User: The target is the ATP synthase epsilon chain from Maricaulales: MTDKLHFSLVSPEKELFSGNVDSVTVPGSEGDFGVYPEHMPVMTTIRPGAISVMNDDAERRIYIIGGFADVTQEGLTILAEQAVELADLDPAKLAQDITNAEEDVRDADNDDKREAAEENLDTLRSMQSAMNA
The starting nanobody is: QVQLQESGGGLVQAGGSLRLSCAASGSISSFDAVGWYRQAPGKQRELVAVIFRTIIYYADSVKGRFTISRDNAKNTVYLQMDSLRPEDTAVYYCNAQSVRRPEDNYWGQGTQVTVSS

Backbone model:
């Protein structure tokens, strides 16, 4: 009887999580979707954003930077370049990181540096928005 | 519009090797994920290997036997398949996806790989 979803979260260096959960909500490239046991097969990149992992009425929210999701009958695998549990973020530190990132954008002396700084700033602001949602 | 064309499939004896190629009609460096999937008769399509940005991932069934690579200058993705087994028999498809442009999810037409015992 399969009433739980097997979920694996993998980074370049190691497997960050492997276990059974009730469901995972994923910000896929064509829109948010929920993954439940025996979900239809799907393979998609993940838009910048938080996944929501539900288990026993508890929610964990993990912000994925650079993600790819593969869903099969056997479970869900998420590949992530970086993953940050939102509960572990310090709001004051994140606000300071945003301020520093804004300065980096203003201080960039070429287009490549400015683009990289803007991407970092967008990520930090998106994480802050996800925390407050 | 990007078109993907697989080649290199065929009939091979168990224990043999094949190298699949996937040629793209445009730049593959703009895609976040490029990879190989396969579908055996009567089964669902399954992931074989994917290059997602800095991550290379293999299905457990092919780890240590298959190697994915890409050549951005030639707009080509490769799958080196060694120690082939009859269970690897399938149509192999190339796929390329972009995070920012959800409409940029392209599949090739597939190439048949048949592994005889």
């Amino acid at each position: 009887m399969t009433d739980k979803l097997h979920f694996s979260l993998v980074s370049p260096e190691k497997e960050l999580f492997s276990g059974n959960v009730d469901s995972v909500t994923v910000p896929g490239s064509e829109g948010d979707f929920g993954v439940y046991p025996e979900h239809m097969p799907v393979m998609t990149t993940i838009r910048p954003g938080a996944i929501s992992v539900m288990n026993d009425d508890a929610e964990r929210r993990i912000y994925i930077i650079g993600g790819f999701a593969d869903v099969t009958q056997e479970g869900l695998t998420i590949l992530a370049e970086q993953a940050v549990e939102l509960a572990d973020l310090d709001p004051a530190k994140l606000a300071q990181d945003i301020t520093n990132a804004e300065e980096d954008v203003r201080d960039a002396d070429n287009d490549d540096k400015r683009e990289a700084a803007e991407e970092n700033l967008d990520t930090l602001r998106s994480m802050q928005s996800a925390m407050n949602a | 519009q990007v078109q993907l064309q697989e080649s290199g499939g065929g009939l091979v004896q168990a224990g043999g090797s094949l190298r699949l190629s996937c040629a793209a009609s445009g730049s593959i460096s703009s895609f976040d994920a490029v990879g190989w999937y396969r579908q055996a008769p009567g089964k669902q399509r399954e992931l074989v290997a994917v290059i997602f940005r800095t991550i290379i991932y293999y299905a457990d069934s092919v780890k240590g036997r298959f190697t994915i690579s890409r050549d951005n200058a030639k707009n080509t993705v490769y799958l080196q398949m060694d120690s082939l087994r009859p269970e690897d028999t399938a149509v192999y498809y190339c796929n390329a996806q972009s995070v920012r442009r959800p409409e940029d999810n392209y599949w090739g037409q597939g190439t048949q790989v048949t592994v005889s015992s």
Where do they meet?

Reply: Mainly on the target's strands. Binder CDR2 covers target Phe68 and Leu79 to Glu81, while CDR3 reaches target Thr45. Numbering is sequential along each chain, without an antibody scheme. Every structure and binding effect here is computed, not measured.

User: What does I55L+S98A do?

Reply: Binder Ile55 rests against target Pro12 and Leu79 to Glu81, and binder Ser98 makes a backbone hydrogen bond to target Thr45. Predicted binding is essentially unchanged, so the start remains the baseline. Leucine keeps isoleucine's contacts, as suits a similar hydrophobic side chain, while alanine only grazes target Thr45.

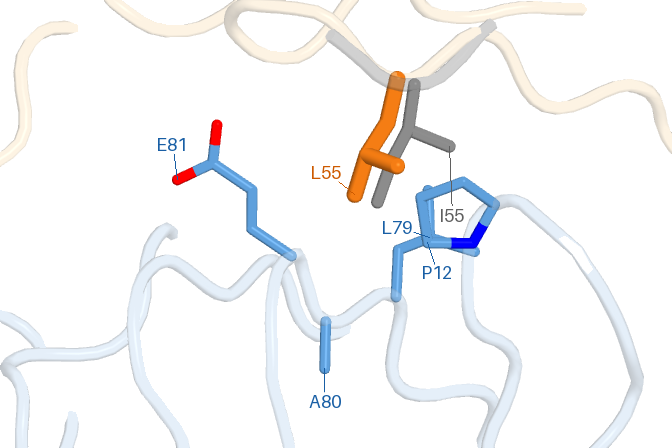
I55L beside target Pro12 and Leu79 to Glu81, with the old side chain gray, the new orange and the target blue. The close-ups each come from a single predicted structure, whose polar contacts are dashed; the text goes by what most predictions agree on, which may be fewer bonds.

User: And F52Y+I55E+P102S?

Reply: Besides Ile55, this replaces binder Phe52, which covers target Gly66 to Phe68, and CDR3's Pro102, against target Ser29 and Glu30. The modelled interaction gets weaker. No reliable pose emerges, though glutamate's charge may suit the largely nonpolar patch poorly.

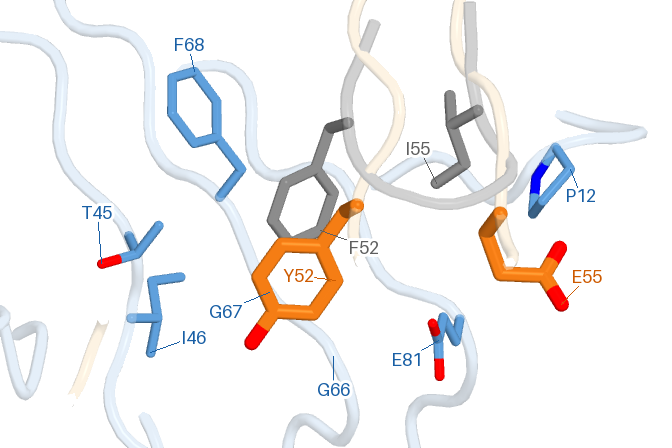
F52Y+I55E near target Pro12, Phe68 and Glu81.

User: What about D32W+I55A+S98D?

Reply: CDR1's Asp32 has no stable contact, while binder Ile55 and Ser98 meet the target's Pro12 patch and Thr45. This candidate comes out behind in the prediction. Its placement is uncertain, but alanine may cover too little of that patch.

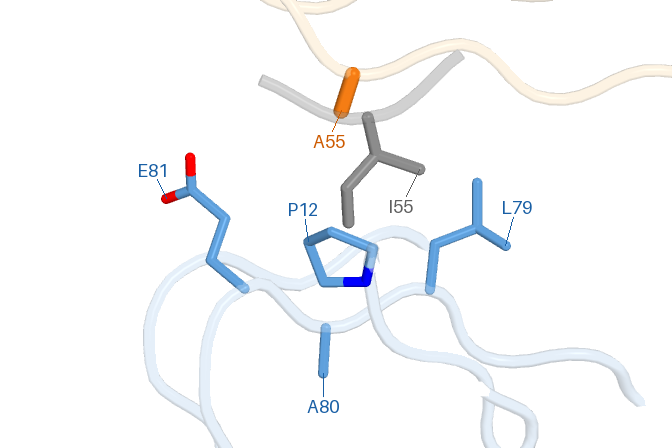
I55A overlaid on the earlier pose, by target Pro12 and Leu79.

User: R53N+Y57I+N95V?

Reply: Binder Arg53 forms a salt bridge with target Glu81, binder Tyr57 lies on target Thr77 and Leu79, and binder Asn95 lacks a steady partner. The swaps are predicted to diminish binding. Without a dependable pose, lost charge pairing and aromatic surface are only possible causes.

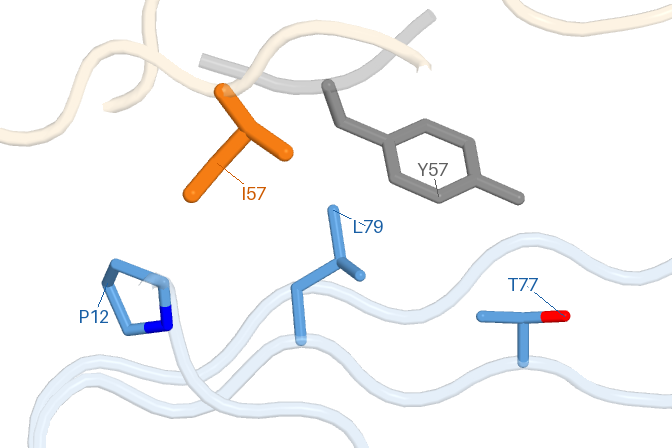
Y57I with target Pro12, Thr77 and Leu79.

User: How does T54E+Y57L+P102K fare?

Reply: Binder Thr54 hydrogen-bonds to target Glu81, with binder Tyr57 and Pro102 near target Leu79 and Glu30, respectively. The combination is computed to be unfavorable. The geometry is unresolved, but the new glutamate might repel target Glu81.

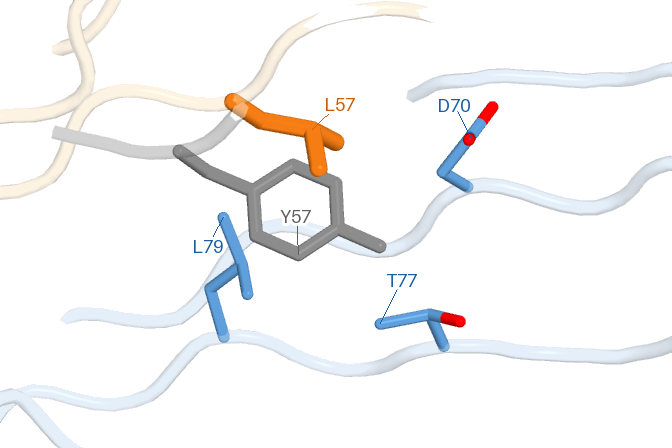
Y57L with target Asp70, Thr77 and Leu79.

User: And A33V+I55V+Q97R?

Reply: CDR1's Ala33 touches target Phe68, CDR2's Ile55 covers the target's Pro12 patch, and CDR3's Gln97 hydrogen-bonds to target Thr45's backbone. The modelled interaction weakens. There are no trustworthy new contacts to explain why.

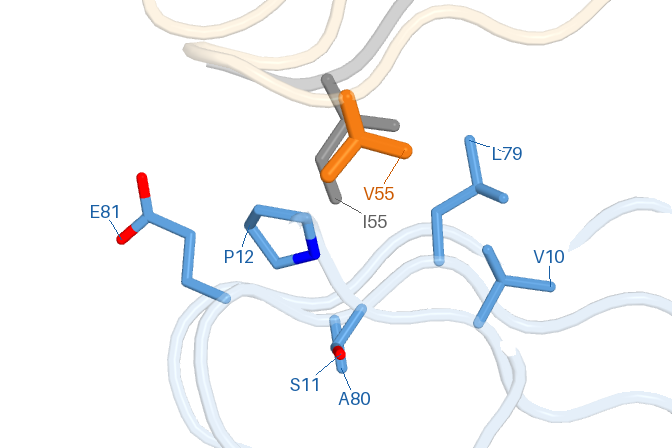
I55V among target Val10 to Pro12 and Leu79 to Glu81.

User: V50G+P102R?

Reply: Binder Val50 sits against target Phe68, and binder Pro102 against target Ser29 and Glu30. The pair falls behind in the prediction, leaving the start as the baseline. No clear pose forms; glycine may remove useful packing and loosen CDR2.

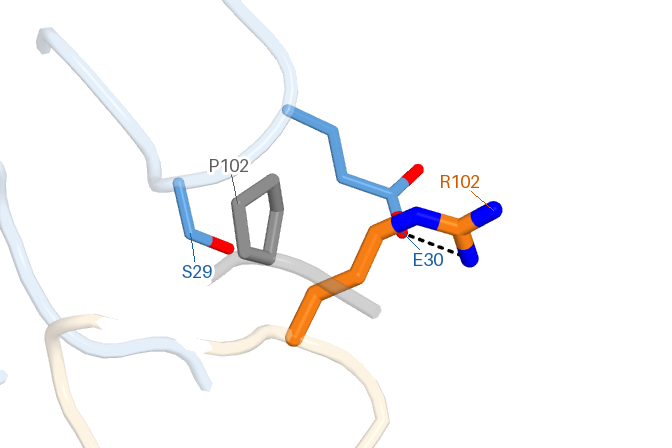
P102R beside target Ser29 and Glu30.

User: What happens with A33P+Q97Y+S98N?

Reply: Binder Ala33 touches target Phe68, while binder Gln97 and Ser98 hydrogen-bond to target Thr45. These swaps are predicted to boost binding, and the candidate becomes the baseline. In a shifted pose, binder Pro33 still meets target Phe68, binder Tyr97 lies against target Met43 and Phe68, and binder Asn98 has no lasting contact. An aromatic ring plausibly suits those hydrophobic neighbors, though its contribution is not isolated.

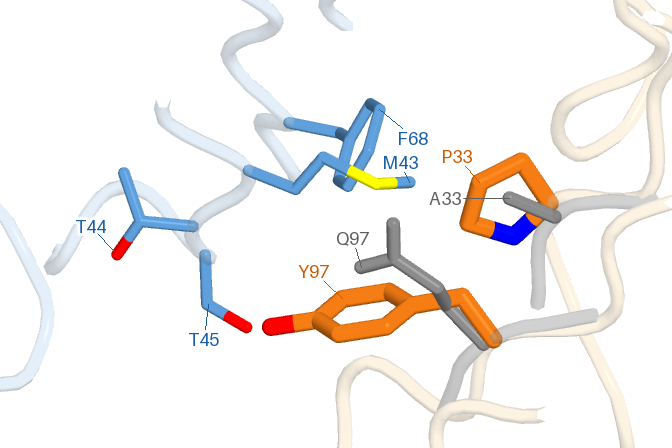
Q97Y+A33P by target Met43 and Phe68, with the old binder overlaid on the new pose.

User: And I55Y+V99D+R101Y?

Reply: Binder Ile55 now touches target Val10 to Pro12, Leu79 and Ala80. Binder Val99 contacts target Phe68 and Thr45, with a backbone hydrogen bond to the latter; binder Arg101 has no steady partner. The modelled interaction gets stronger, giving a new baseline. The pose moves again: binder Tyr55 meets target Pro12 and Glu81, binder Asp99 hydrogen-bonds to target Thr45, and binder Tyr101 stays unengaged. New framework packing on target Met43, Glu74 and Leu79 may contribute.

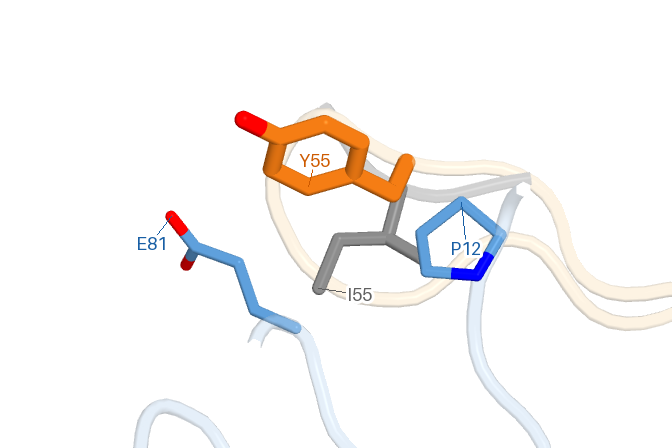
I55Y by target Pro12 and Glu81, with the old binder overlaid on the new pose.

User: V50L+Y97L+D99S?

Reply: Binder Val50 now contacts target Leu79, binder Tyr97 target Met43 and Phe68, and binder Asp99 target Thr45. This candidate comes out far behind in the prediction. It cannot be placed reliably, but leucine may substitute poorly for tyrosine's broad ring.

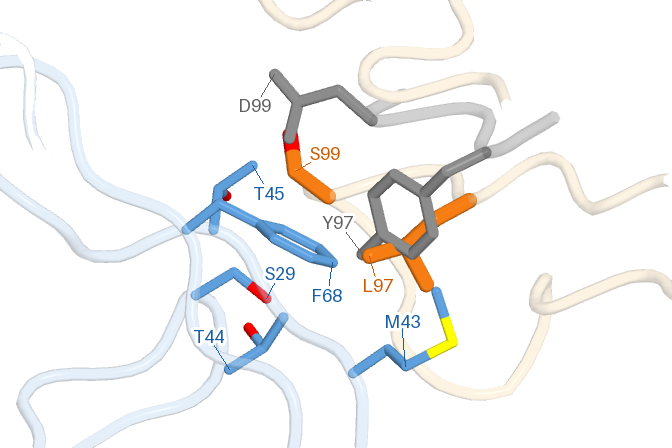
Y97L+D99S near target Met43, Thr45 and Phe68.

User: What about F52Q+Y58M+Y97L?

Reply: Binder Phe52 covers target Thr45, Gly67 and Phe68, binder Tyr58 skims target Val10, and binder Tyr97 spans target Met43 and Phe68. The set is computed to be highly unfavorable. No convincing pose remains, perhaps because two rings bordering target Phe68 disappear together.

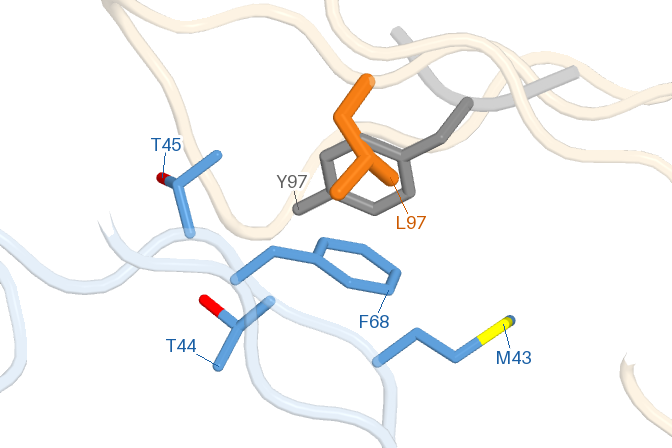
Y97L with target Met43 to Thr45 and Phe68.

User: Y55V+Y57H+Y97R?

Reply: Binder Tyr57 now covers target Val10 to Pro12, Leu79 and Ala80, and hydrogen-bonds to target Glu81's backbone. Binder Tyr55 meets target Pro12 and Glu81, and binder Tyr97 target Met43 and Phe68. The modelled interaction gets much weaker. In an altered pose, valine touches target Val10 to Pro12 and Leu79. Arginine keeps its predecessor's partners and bonds to target Met43's backbone. Histidine reaches only target Val10, Thr77 and Leu79, without the hydrogen bond. That loss, or arginine's charge beside hydrophobic residues, could be responsible.

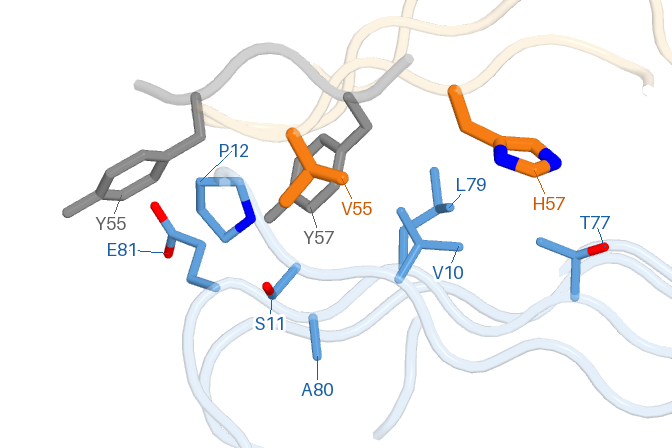
Y57H+Y55V among target Val10, Pro12, Leu79 and Glu81.

User: How about D32N+Y55N?

Reply: Binder Asp32 has no stable contact, and binder Tyr55 leans on target Pro12 and Glu81. This candidate comes out ahead in the prediction and becomes the baseline. Binder Asn32 remains unengaged, binder Asn55 keeps only target Pro12, and binder Val50 and Asp99 lose their contacts. These changes do not explain the gain.

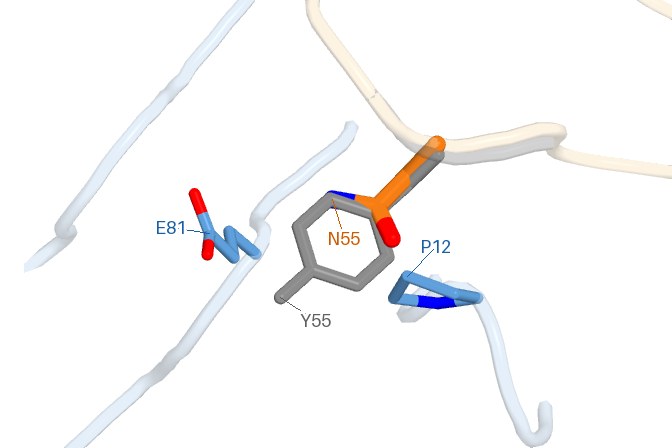
Y55N beside target Pro12 and Glu81.

User: N55R+Y97Q?

Reply: Binder Asn55 touches target Pro12. Binder Tyr97 lies on target Met43 and Phe68, now also hydrogen-bonding to that methionine's backbone. The swaps are predicted to diminish binding sharply. The pose is uncertain; lost aromatic packing or arginine's bulk and charge could matter.

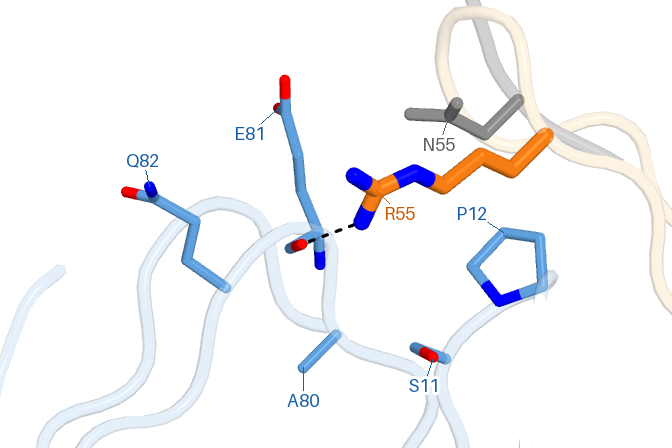
N55R near target Ser11, Pro12 and Glu81.

User: And R53V+Y97Q?

Reply: Binder Arg53 now merely brushes target Gly66, while binder Tyr97 holds target Met43 and Phe68. The pair is computed to be strongly unfavorable. No dependable pose results. With the arginine so lightly engaged, losing tyrosine seems the likelier cause.

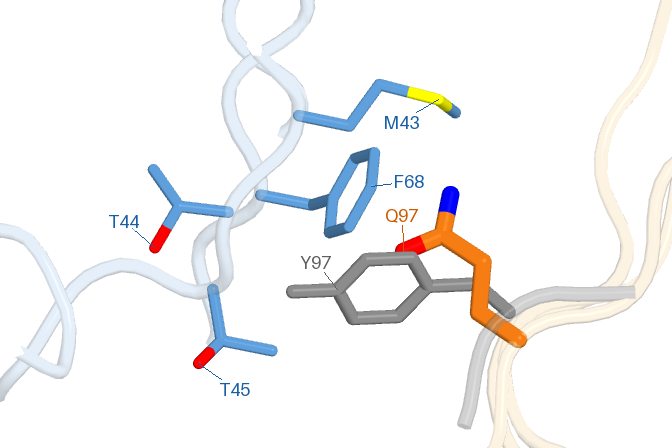
Y97Q overlaid on the earlier pose, by target Met43 and Phe68.

User: Which design is best overall?

Reply: The one carrying D32N+A33P+I55N+Q97Y+S98N+V99D+R101Y comes out far ahead of the start in the prediction, with a confidently modelled interface: QVQLQESGGGLVQAGGSLRLSCAASGSISSFNPVGWYRQAPGKQRELVAVIFRTNIYYADSVKGRFTISRDNAKNTVYLQMDSLRPEDTAVYYCNAYNDRYPEDNYWGQGTQVTVSS

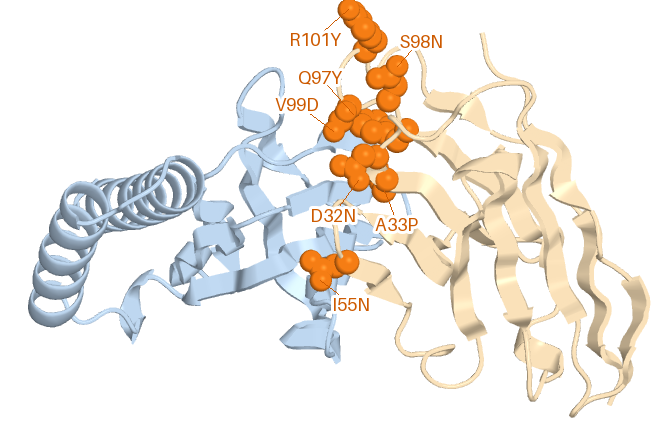
The final complex, with the target pale blue, the binder pale orange and side chains differing from the start as orange spheres.

User: What does this target want from a binder?

Reply: The predictions favor aromatic rings on its hydrophobic strand surface: binder Phe52 over target Thr45 and Gly66 to Phe68, binder Tyr97 on target Met43 and Phe68, and binder Tyr57 across target Val10 to Pro12, Leu79 and Ala80. These tyrosines also hydrogen-bond to the target backbone, at Met43 and Glu81 respectively.

Around them, binder Pro33, Tyr37, Leu47 and Trp107 supply nonpolar packing. Polar framework residues also take part: binder Arg45 pairs with target Asp70, binder Gln44 lies along target Thr72 to Glu74, and binder Lys63 bonds to target Glu13's backbone. Binder position 55 need not be hydrophobic, since the best design has asparagine there.

The predictions disfavor giving up the central rings. Every candidate replacing binder Tyr97, whether with leucine, arginine or glutamine, falls far behind, although each carries other swaps, so its individual importance remains an inference.